Biochemist: This site on an alphaproteobacterial nitrate reductase is largely beta strand, with acidic, basic and hydrophobic side chains close together. A binder has to cover the greasy parts without stranding a charge. Our binder is a nanobody, and both chains are numbered sequentially.

The target: MKNLFARRAAPGRAAEVKAWVIQHLALTDDDLVTVAELACHEPGCPPVETVVTVHGSDGSRRTWCVHRALADIDEGDVTTALSGD

The starting nanobody: QVQLQESGGGLVQAGGSLRLSCAASERTLGYRPVGWFRQGPGKEREFAAAIQEIFDETYYADSVKGRFTISRDNDKNTVYLQMNSLKPDDTAVYYCAAASFWEVGSGTFYMRPDYWGQGTQVTVSS

Folding the sequences together gives this model.
């Protein structure tokens, strides 16, 4: 639920996360990274979480859920989520 | 943390049917796939079926394709596995699972489950 409990991230946060993903996965111009905030209703989860999707040029889609709001996420959160695979 | 609870297991004769249910304790995020894995005696846990809510896409292991059908009830936050034409080789503990990572390719599907139910036993007698 992205309503009165969600903090609005500072401008550029999504781009910063995209940059970390691109660097960590060694992505190219042929890949597309999307970053979104989605509501999380789980106990212990922040009101929103960051969802990263990589669309490969071969039509593949890889998706990670990071249990951190976009405003609060850091590079370590991202690299840990990506490395879990 | 998503909590998952399976039900509907039991003893059934070969050729019979069972319907398994997986209820989530809270609303499952629309991006996460929910799936079923099974572990037979002396075997490793293996993927059986999964459904992703947002795209209403379903995926099946070759060993169950055509016999098992996965579906969901959005109103009850529940995923079902309808198992038909059961064989003794289908005997296993069936686990419901949800993932924080998954990959969809051309004709391929992978999920890394981060959340597991406790399992429900299915026994198929000859």
């Amino acid at each position: 639920m992205k309503n009165l409990f969600a903090r609005r991230a500072a401008p550029g946060r999504a781009a910063e996360v995209k940059a970390w993903v691109i660097q960590h996965l060694a992505l190219t111009d042929d890949d597309l990274v999307t970053v979104a905030e989605l509501a999380c209703h789980e106990p212990g989860c922040p009101p929103v979480e960051t969802v990263v999707t990589v669309h490969g040029s071969d039509g593949s889609r890889r998706t990670w859920c990071v249990h951190r709001a976009l405003a609060d996420i850091d590079e370590g959160d991202v690299t840990t989520a990506l490395s879990g695979d | 943390q998503v909590q998952l609870q399976e039900s509907g297991g039991g003893l059934v004769q070969a050729g019979g049917s069972l319907r398994l249910s997986c209820a989530a304790s809270e609303r499952t995020l629309g991006y996460r796939p929910v799936g079923w894995f099974r572990q037979g005696p002396g075997k490793e846990r293996e993927f059986a079926a999964a459904i992703q809510e947002i795209f209403d896409e379903t995926y099946y292991a070759d060993s169950v394709k055509g016999r098992f059908t996965i579906s969901r009830d959005n109103d009850k936050n529940t995923v079902y596995l309808q198992m038909n034409s059961l064989k003794p080789d289908d005997t296993a503990v069936y686990y419901c699972a949800a993932a924080s990572f998954w990959e969809v390719g051309s004709g391929t599907f992978y999920m890394r489950p981060d959340y597991w139910g406790q399992g429900t036993q299915v026994t198929v007698s000859s």

Structural biologist: Every structure and outcome here is computed, not measured. Each variant is compared with the baseline, the best design so far.

Biochemist: What happens with Phe55→Tyr and Phe101→Tyr in the nanobody?

Structural biologist: Predicted affinity decreases sharply, and the binder docks differently. In CDR2, position 55 leaves target Arg61 for Ala9 and Glu37. In CDR3, position 101 abandons target Arg62 and Trp64 for Ala36 and Val51. An added hydroxyl may be hard to accommodate in the original arrangement.

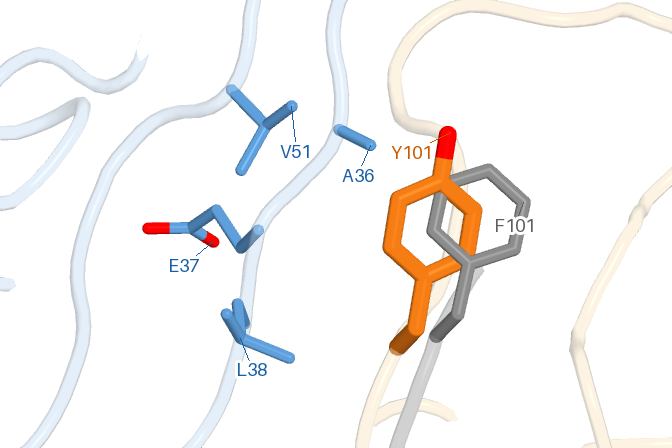
Phe101→Tyr near target Ala36, Glu37, Leu38 and Val51, with the old binder laid onto the new pose; the old side chain is gray, the new orange and target residues blue. The close-ups each come from a single predicted structure, whose polar contacts are dashed; the description keeps to bonds found in a majority of the models.

Biochemist: And Trp102→Ile with Tyr115→Gln?

Structural biologist: Predicted binding is essentially unchanged, though the pose shifts. Ile102 loses the indole's contacts with target Thr63 and Cys65 but keeps the main-chain hydrogen bond to Thr63. Gln115 drops the bond to target His67, while binder Ile54 reaches target Val51. Neither CDR3 ring seems indispensable here.

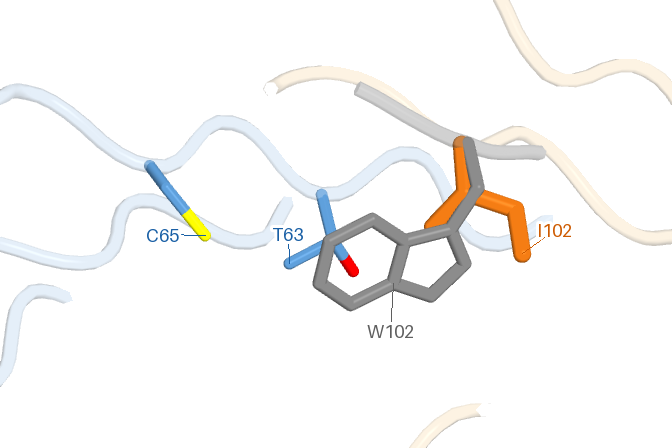
Trp102→Ile beside target Thr63 and Cys65.

Biochemist: What about Phe55→Tyr with Glu57→Asp?

Structural biologist: The pair is predicted to be tolerated, without gain. Both CDR2 residues now only graze target Arg61, the shorter acid losing its salt bridge. Since Tyr55 is acceptable here, Tyr101 becomes the likelier cause of the earlier loss.

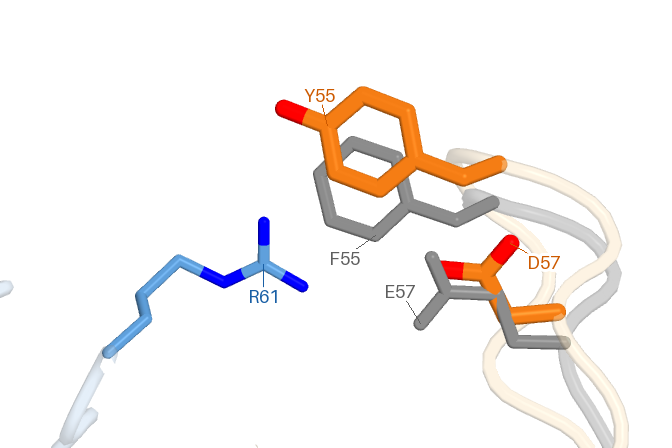
Phe55→Tyr and Glu57→Asp beside target Arg61.

Biochemist: How do Gln52→Asp and Thr108→Ser fare?

Structural biologist: Predicted binding is stronger, and this becomes the baseline. In CDR2, Gln52 hardly reached target Arg61, whereas Asp52 forms a salt bridge with it. Binder Tyr59 also bonds to Arg61, and Ile54 meets target Leu38, though Tyr115 releases His67. Position 108 has no lasting contact either way, so charge pairing is the plausible, unisolated explanation.

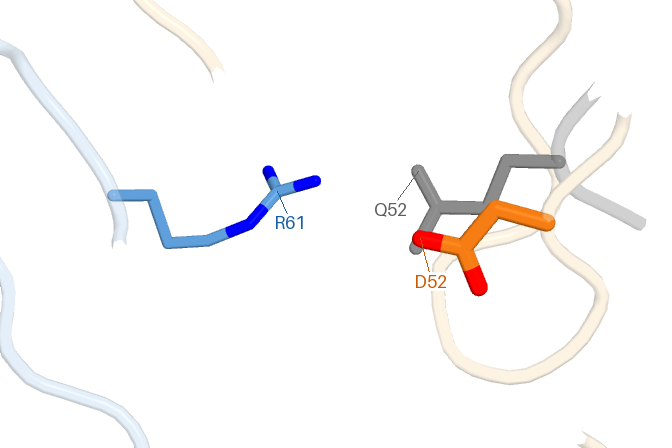
Gln52→Asp beside target Arg61.

Biochemist: What do Glu26→Leu and Trp102→Leu do?

Structural biologist: Predicted binding is greatly reduced. In CDR1, position 26 loses its faint touch on target His41. Leu102 keeps only the main-chain bond to Thr63, and as the pose shifts, binder Arg32 and Tyr115 lose target Glu42. Ile102 gave up the same ring contacts harmlessly, so those alone don't explain this.

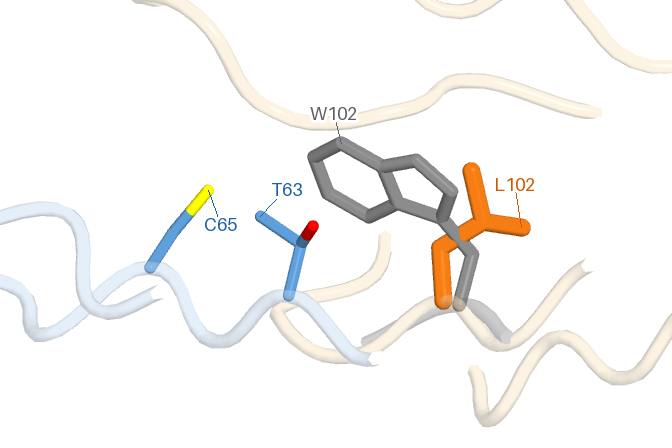
Trp102→Leu beside target Thr63 and Cys65.

Biochemist: Then Gly30→Ala with Arg112→Leu?

Structural biologist: That is predicted to be very damaging, with no reliable docking. Arg112 in CDR3 lay against target Gly84, near the acidic C-terminus, where leucine may fit poorly. Gly30 had no stable contact, but its flexibility could matter to CDR1.

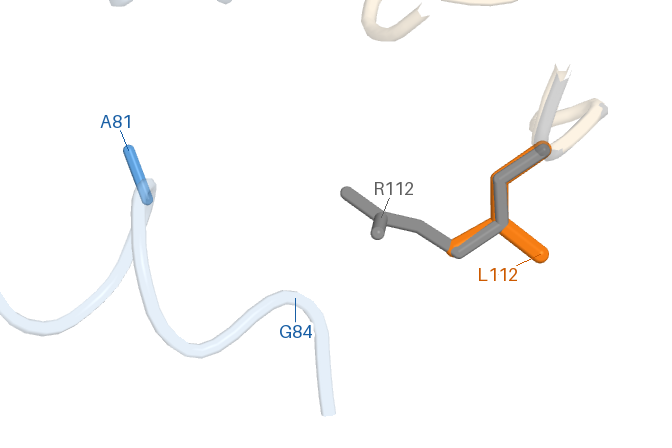
Arg112→Leu near target Ala81 and Gly84, with the variant laid onto the earlier pose.

Biochemist: And Arg27→Ala with Tyr31→Phe, both in CDR1?

Structural biologist: Predicted affinity decreases steeply, and the binder's placement becomes uncertain. Arg27 lay along target His41 and Glu42, hydrogen-bonding to their backbone, while Tyr31 only brushed Ala39. Shortening the arginine plausibly removes an anchor, although the lost hydroxyl could contribute.

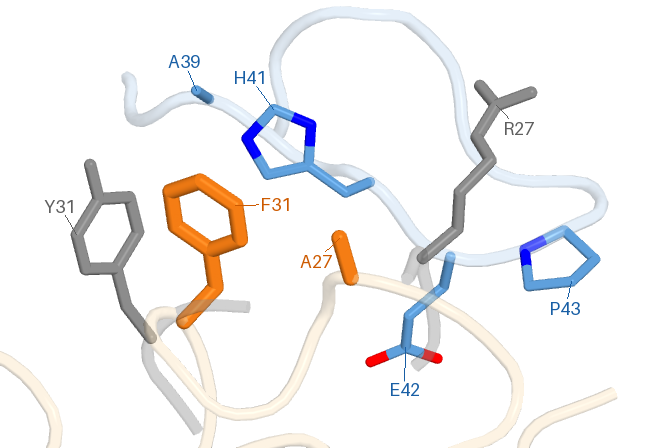
Arg27→Ala and Tyr31→Phe near target Ala39, His41, Glu42 and Pro43, with the variant laid onto the earlier pose.

Biochemist: What follows from Tyr59→Phe and Phe101→Leu?

Structural biologist: Much weaker predicted binding. Without its hydroxyl, position 59 in CDR2 cannot hydrogen-bond to target Arg61. Leu101 still touches Trp64 but misses Arg62, perhaps because only a broad ring spans both. Binder Ile54 also slips off Leu38.

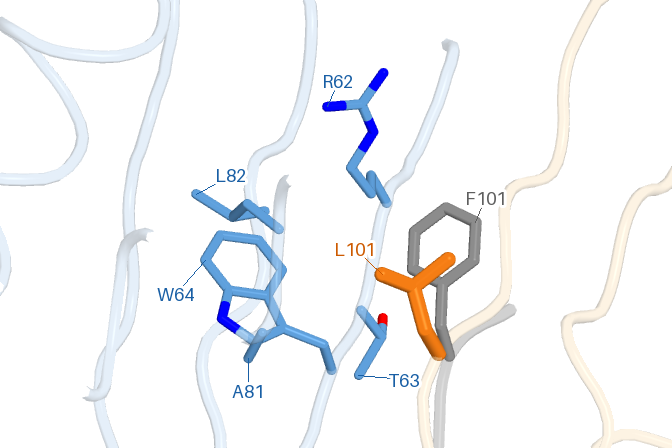
Phe101→Leu near target Arg62, Thr63, Trp64, Ala81 and Leu82.

Biochemist: How about Phe55→Arg with Phe101→Ile?

Structural biologist: Predicted binding is severely reduced, and no convincing complex emerges. Phe55 rested against target Arg61, which could repel another arginine. Isoleucine meanwhile replaces the flat ring that covered Arg62 and Trp64. Either could be responsible.

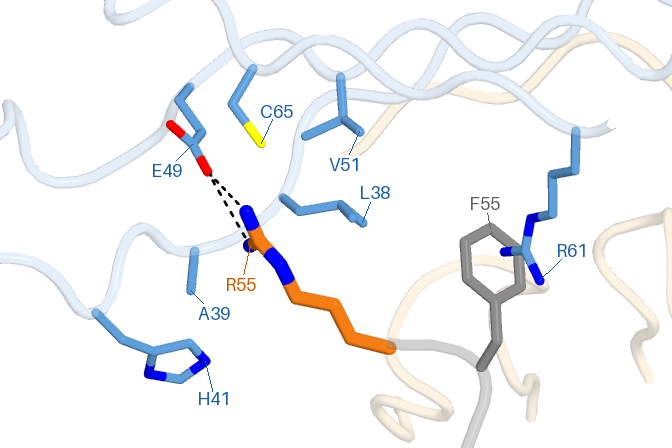
Phe55→Arg with target Leu38, Ala39, His41, Glu49, Val51, Arg61 and Cys65.

Biochemist: And Arg32→Pro with Phe101→Tyr?

Structural biologist: Predicted affinity decreases heavily. Arg32 in CDR1 made salt bridges to target Glu42 and Glu49 and a hydrogen bond to His67; proline can make none of these and retains only the Cys65 contact. In the shifted pose, Tyr101 keeps Trp64 but trades Arg62 for Thr63, and binder Asp52 loses Arg61.

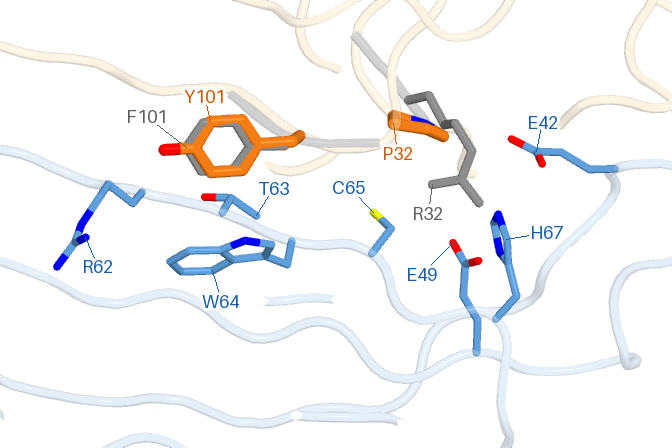
Arg32→Pro and Phe101→Tyr with target Glu42, Glu49, Arg62, Trp64 and His67.

Biochemist: What of Ile54→Val and Arg112→Asn?

Structural biologist: Predicted binding is about unchanged, so the baseline stays. In CDR2, Val54 swaps target Leu38 for Val51, another hydrophobic partner. Asn112 merely skims Gly84 and Asp85, and binder Arg32 and Tyr115 release Glu42. Position 112 apparently needn't be charged.

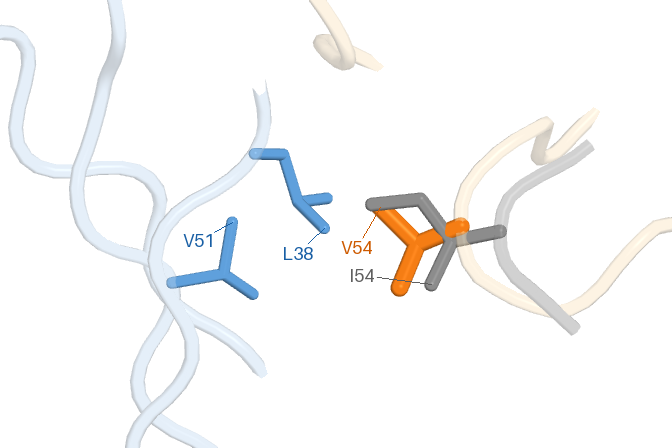
Ile54→Val beside target Leu38 and Val51.

Biochemist: Next, Thr28→His and Arg32→Leu?

Structural biologist: They are predicted to be highly damaging, leaving no trustworthy pose. Leucine cannot reproduce Arg32's polar bonds to target Glu42, Glu49 and His67. Thr28 in CDR1 only grazed His41 and Glu42, and a bulkier histidine might crowd that loop.

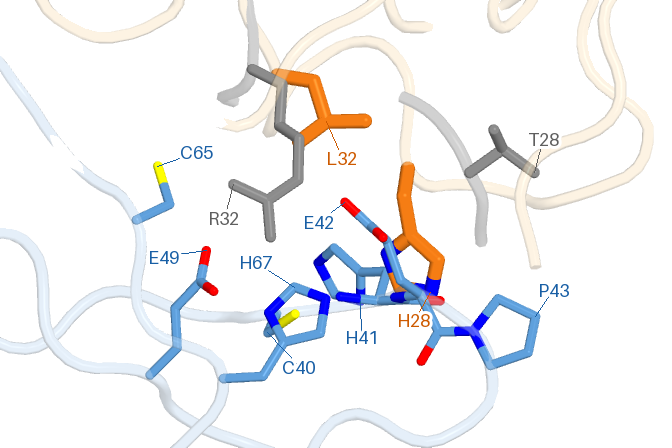
Thr28→His and Arg32→Leu near target His41, Glu42, Glu49 and His67, with the variant laid onto the earlier pose.

Biochemist: What about Glu103→Asp with Arg112→Gln, both in CDR3?

Structural biologist: Predicted binding is far weaker, without a dependable docking. Glu103 lay along target Arg62, and Arg112 against Gly84. Because asparagine was tolerated at 112, I suspect the shorter acid's reach, but the changes aren't separated.

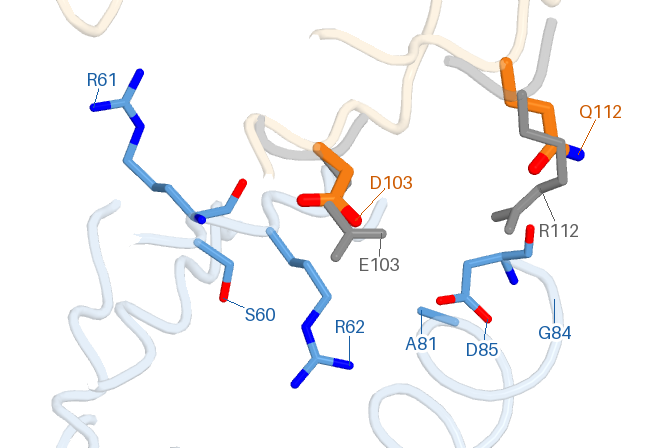
Glu103→Asp and Arg112→Gln near target Ser60, Arg62, Gly84 and Asp85.

Biochemist: And Arg27→Ile with Phe101→Leu?

Structural biologist: Predicted affinity again decreases greatly, and the complex cannot be placed with confidence. Isoleucine lacks arginine's reach and polar tip for the target's His41 loop, while leucine offers Arg62 and Trp64 less surface than the ring did. Both losses may count.

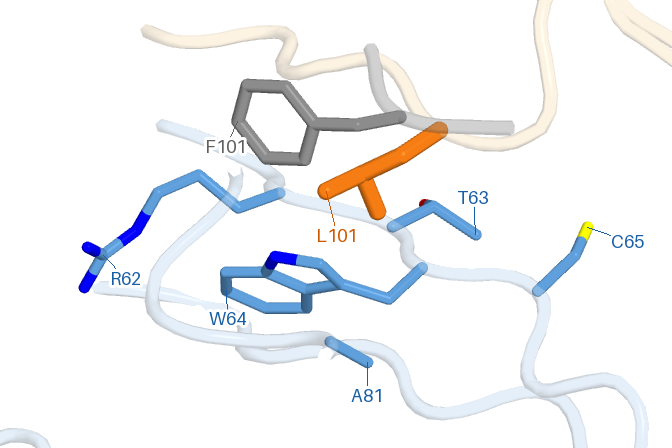
Phe101→Leu near target Arg62, Thr63 and Trp64, with the variant laid onto the earlier pose.

Biochemist: How do Thr28→Ala and Val34→Ile fare?

Structural biologist: They are predicted to be advantageous, and both join the baseline. Ala28 gives up threonine's slight contact with target His41 and Glu42, and position 34 has no persistent contact before or after. Binder Ile54 gains Val51, while Arg32 and Tyr115 lose Glu42. The contacts don't clearly explain the gain; CDR1 may settle differently.

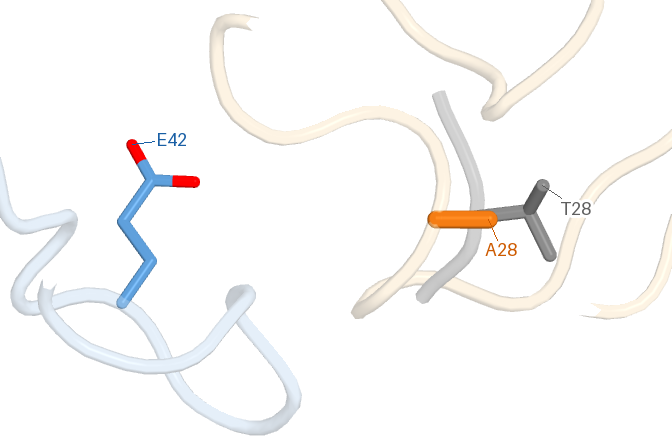
Thr28→Ala beside target Glu42.

Biochemist: And Glu26→Arg with Gly105→Lys?

Structural biologist: Predicted affinity increases, and both changes are kept. Position 26 moves from target Gly44 to Pro46. In CDR3, where glycine had no steady partner, Lys105 lies against Ser60 and forms a salt bridge with Asp58. Binder Arg27 gains a bond to the Cys45 backbone and Tyr31 reaches Glu49, though Asp52 loses its bridge to Arg61. Added positive charge probably suits these acidic surroundings, but neither change can take sole credit.

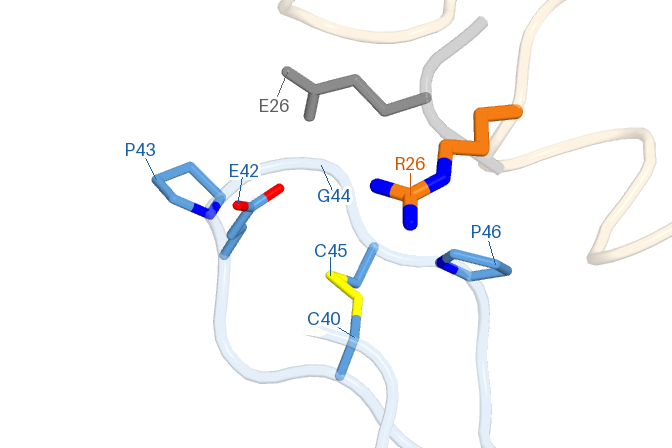
Glu26→Arg near target Glu42, Gly44, Cys45 and Pro46.

Biochemist: Which design is best overall?

Structural biologist: That last one, with a confidently modelled interface and much stronger predicted binding than the start. It carries Glu26→Arg, Thr28→Ala, Val34→Ile, Gln52→Asp, Gly105→Lys and Thr108→Ser.

Its sequence: QVQLQESGGGLVQAGGSLRLSCAASRRALGYRPIGWFRQGPGKEREFAAAIDEIFDETYYADSVKGRFTISRDNDKNTVYLQMNSLKPDDTAVYYCAAASFWEVKSGSFYMRPDYWGQGTQVTVSS

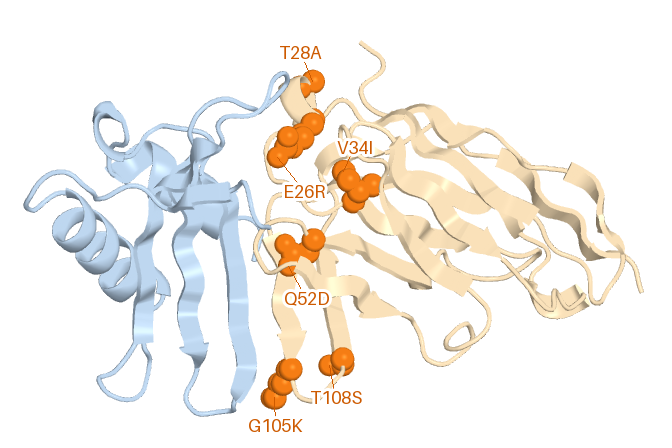
The final complex, with the target pale blue, the binder pale orange and side chains that differ from the start as orange spheres.

Biochemist: So what does this target want from a binder?

Structural biologist: The predictions favor a CDR3 that pairs like an extra strand, with binder Ser100, Trp102 and Val104 bonding through their backbones to target Cys65, Thr63 and Arg61. Along it, they favor phenylalanine at 101 over Arg62 and Trp64, glutamate at 103 beside Arg62, and lysine at 105 facing Asp58.

In CDR2, they favor acids and a tyrosine hydroxyl around target Arg61, an aromatic ring at 55, and a branched hydrophobe at 54 for Leu38 and Val51. In CDR1, they favor arginines at 26, 27 and 32 toward the Cys45–Pro46 loop and His67, a small residue at 28, and Tyr31 against Leu38 and Pro46.

Positions 102, 112 and 115 accept some substitutions, and bonds to target Glu42 look dispensable. The predictions argue against replacing Phe101, making Arg27 or Arg32 nonpolar, shortening Glu103, or putting positive charge at 55. All these changes came in pairs, so each preference remains an inference.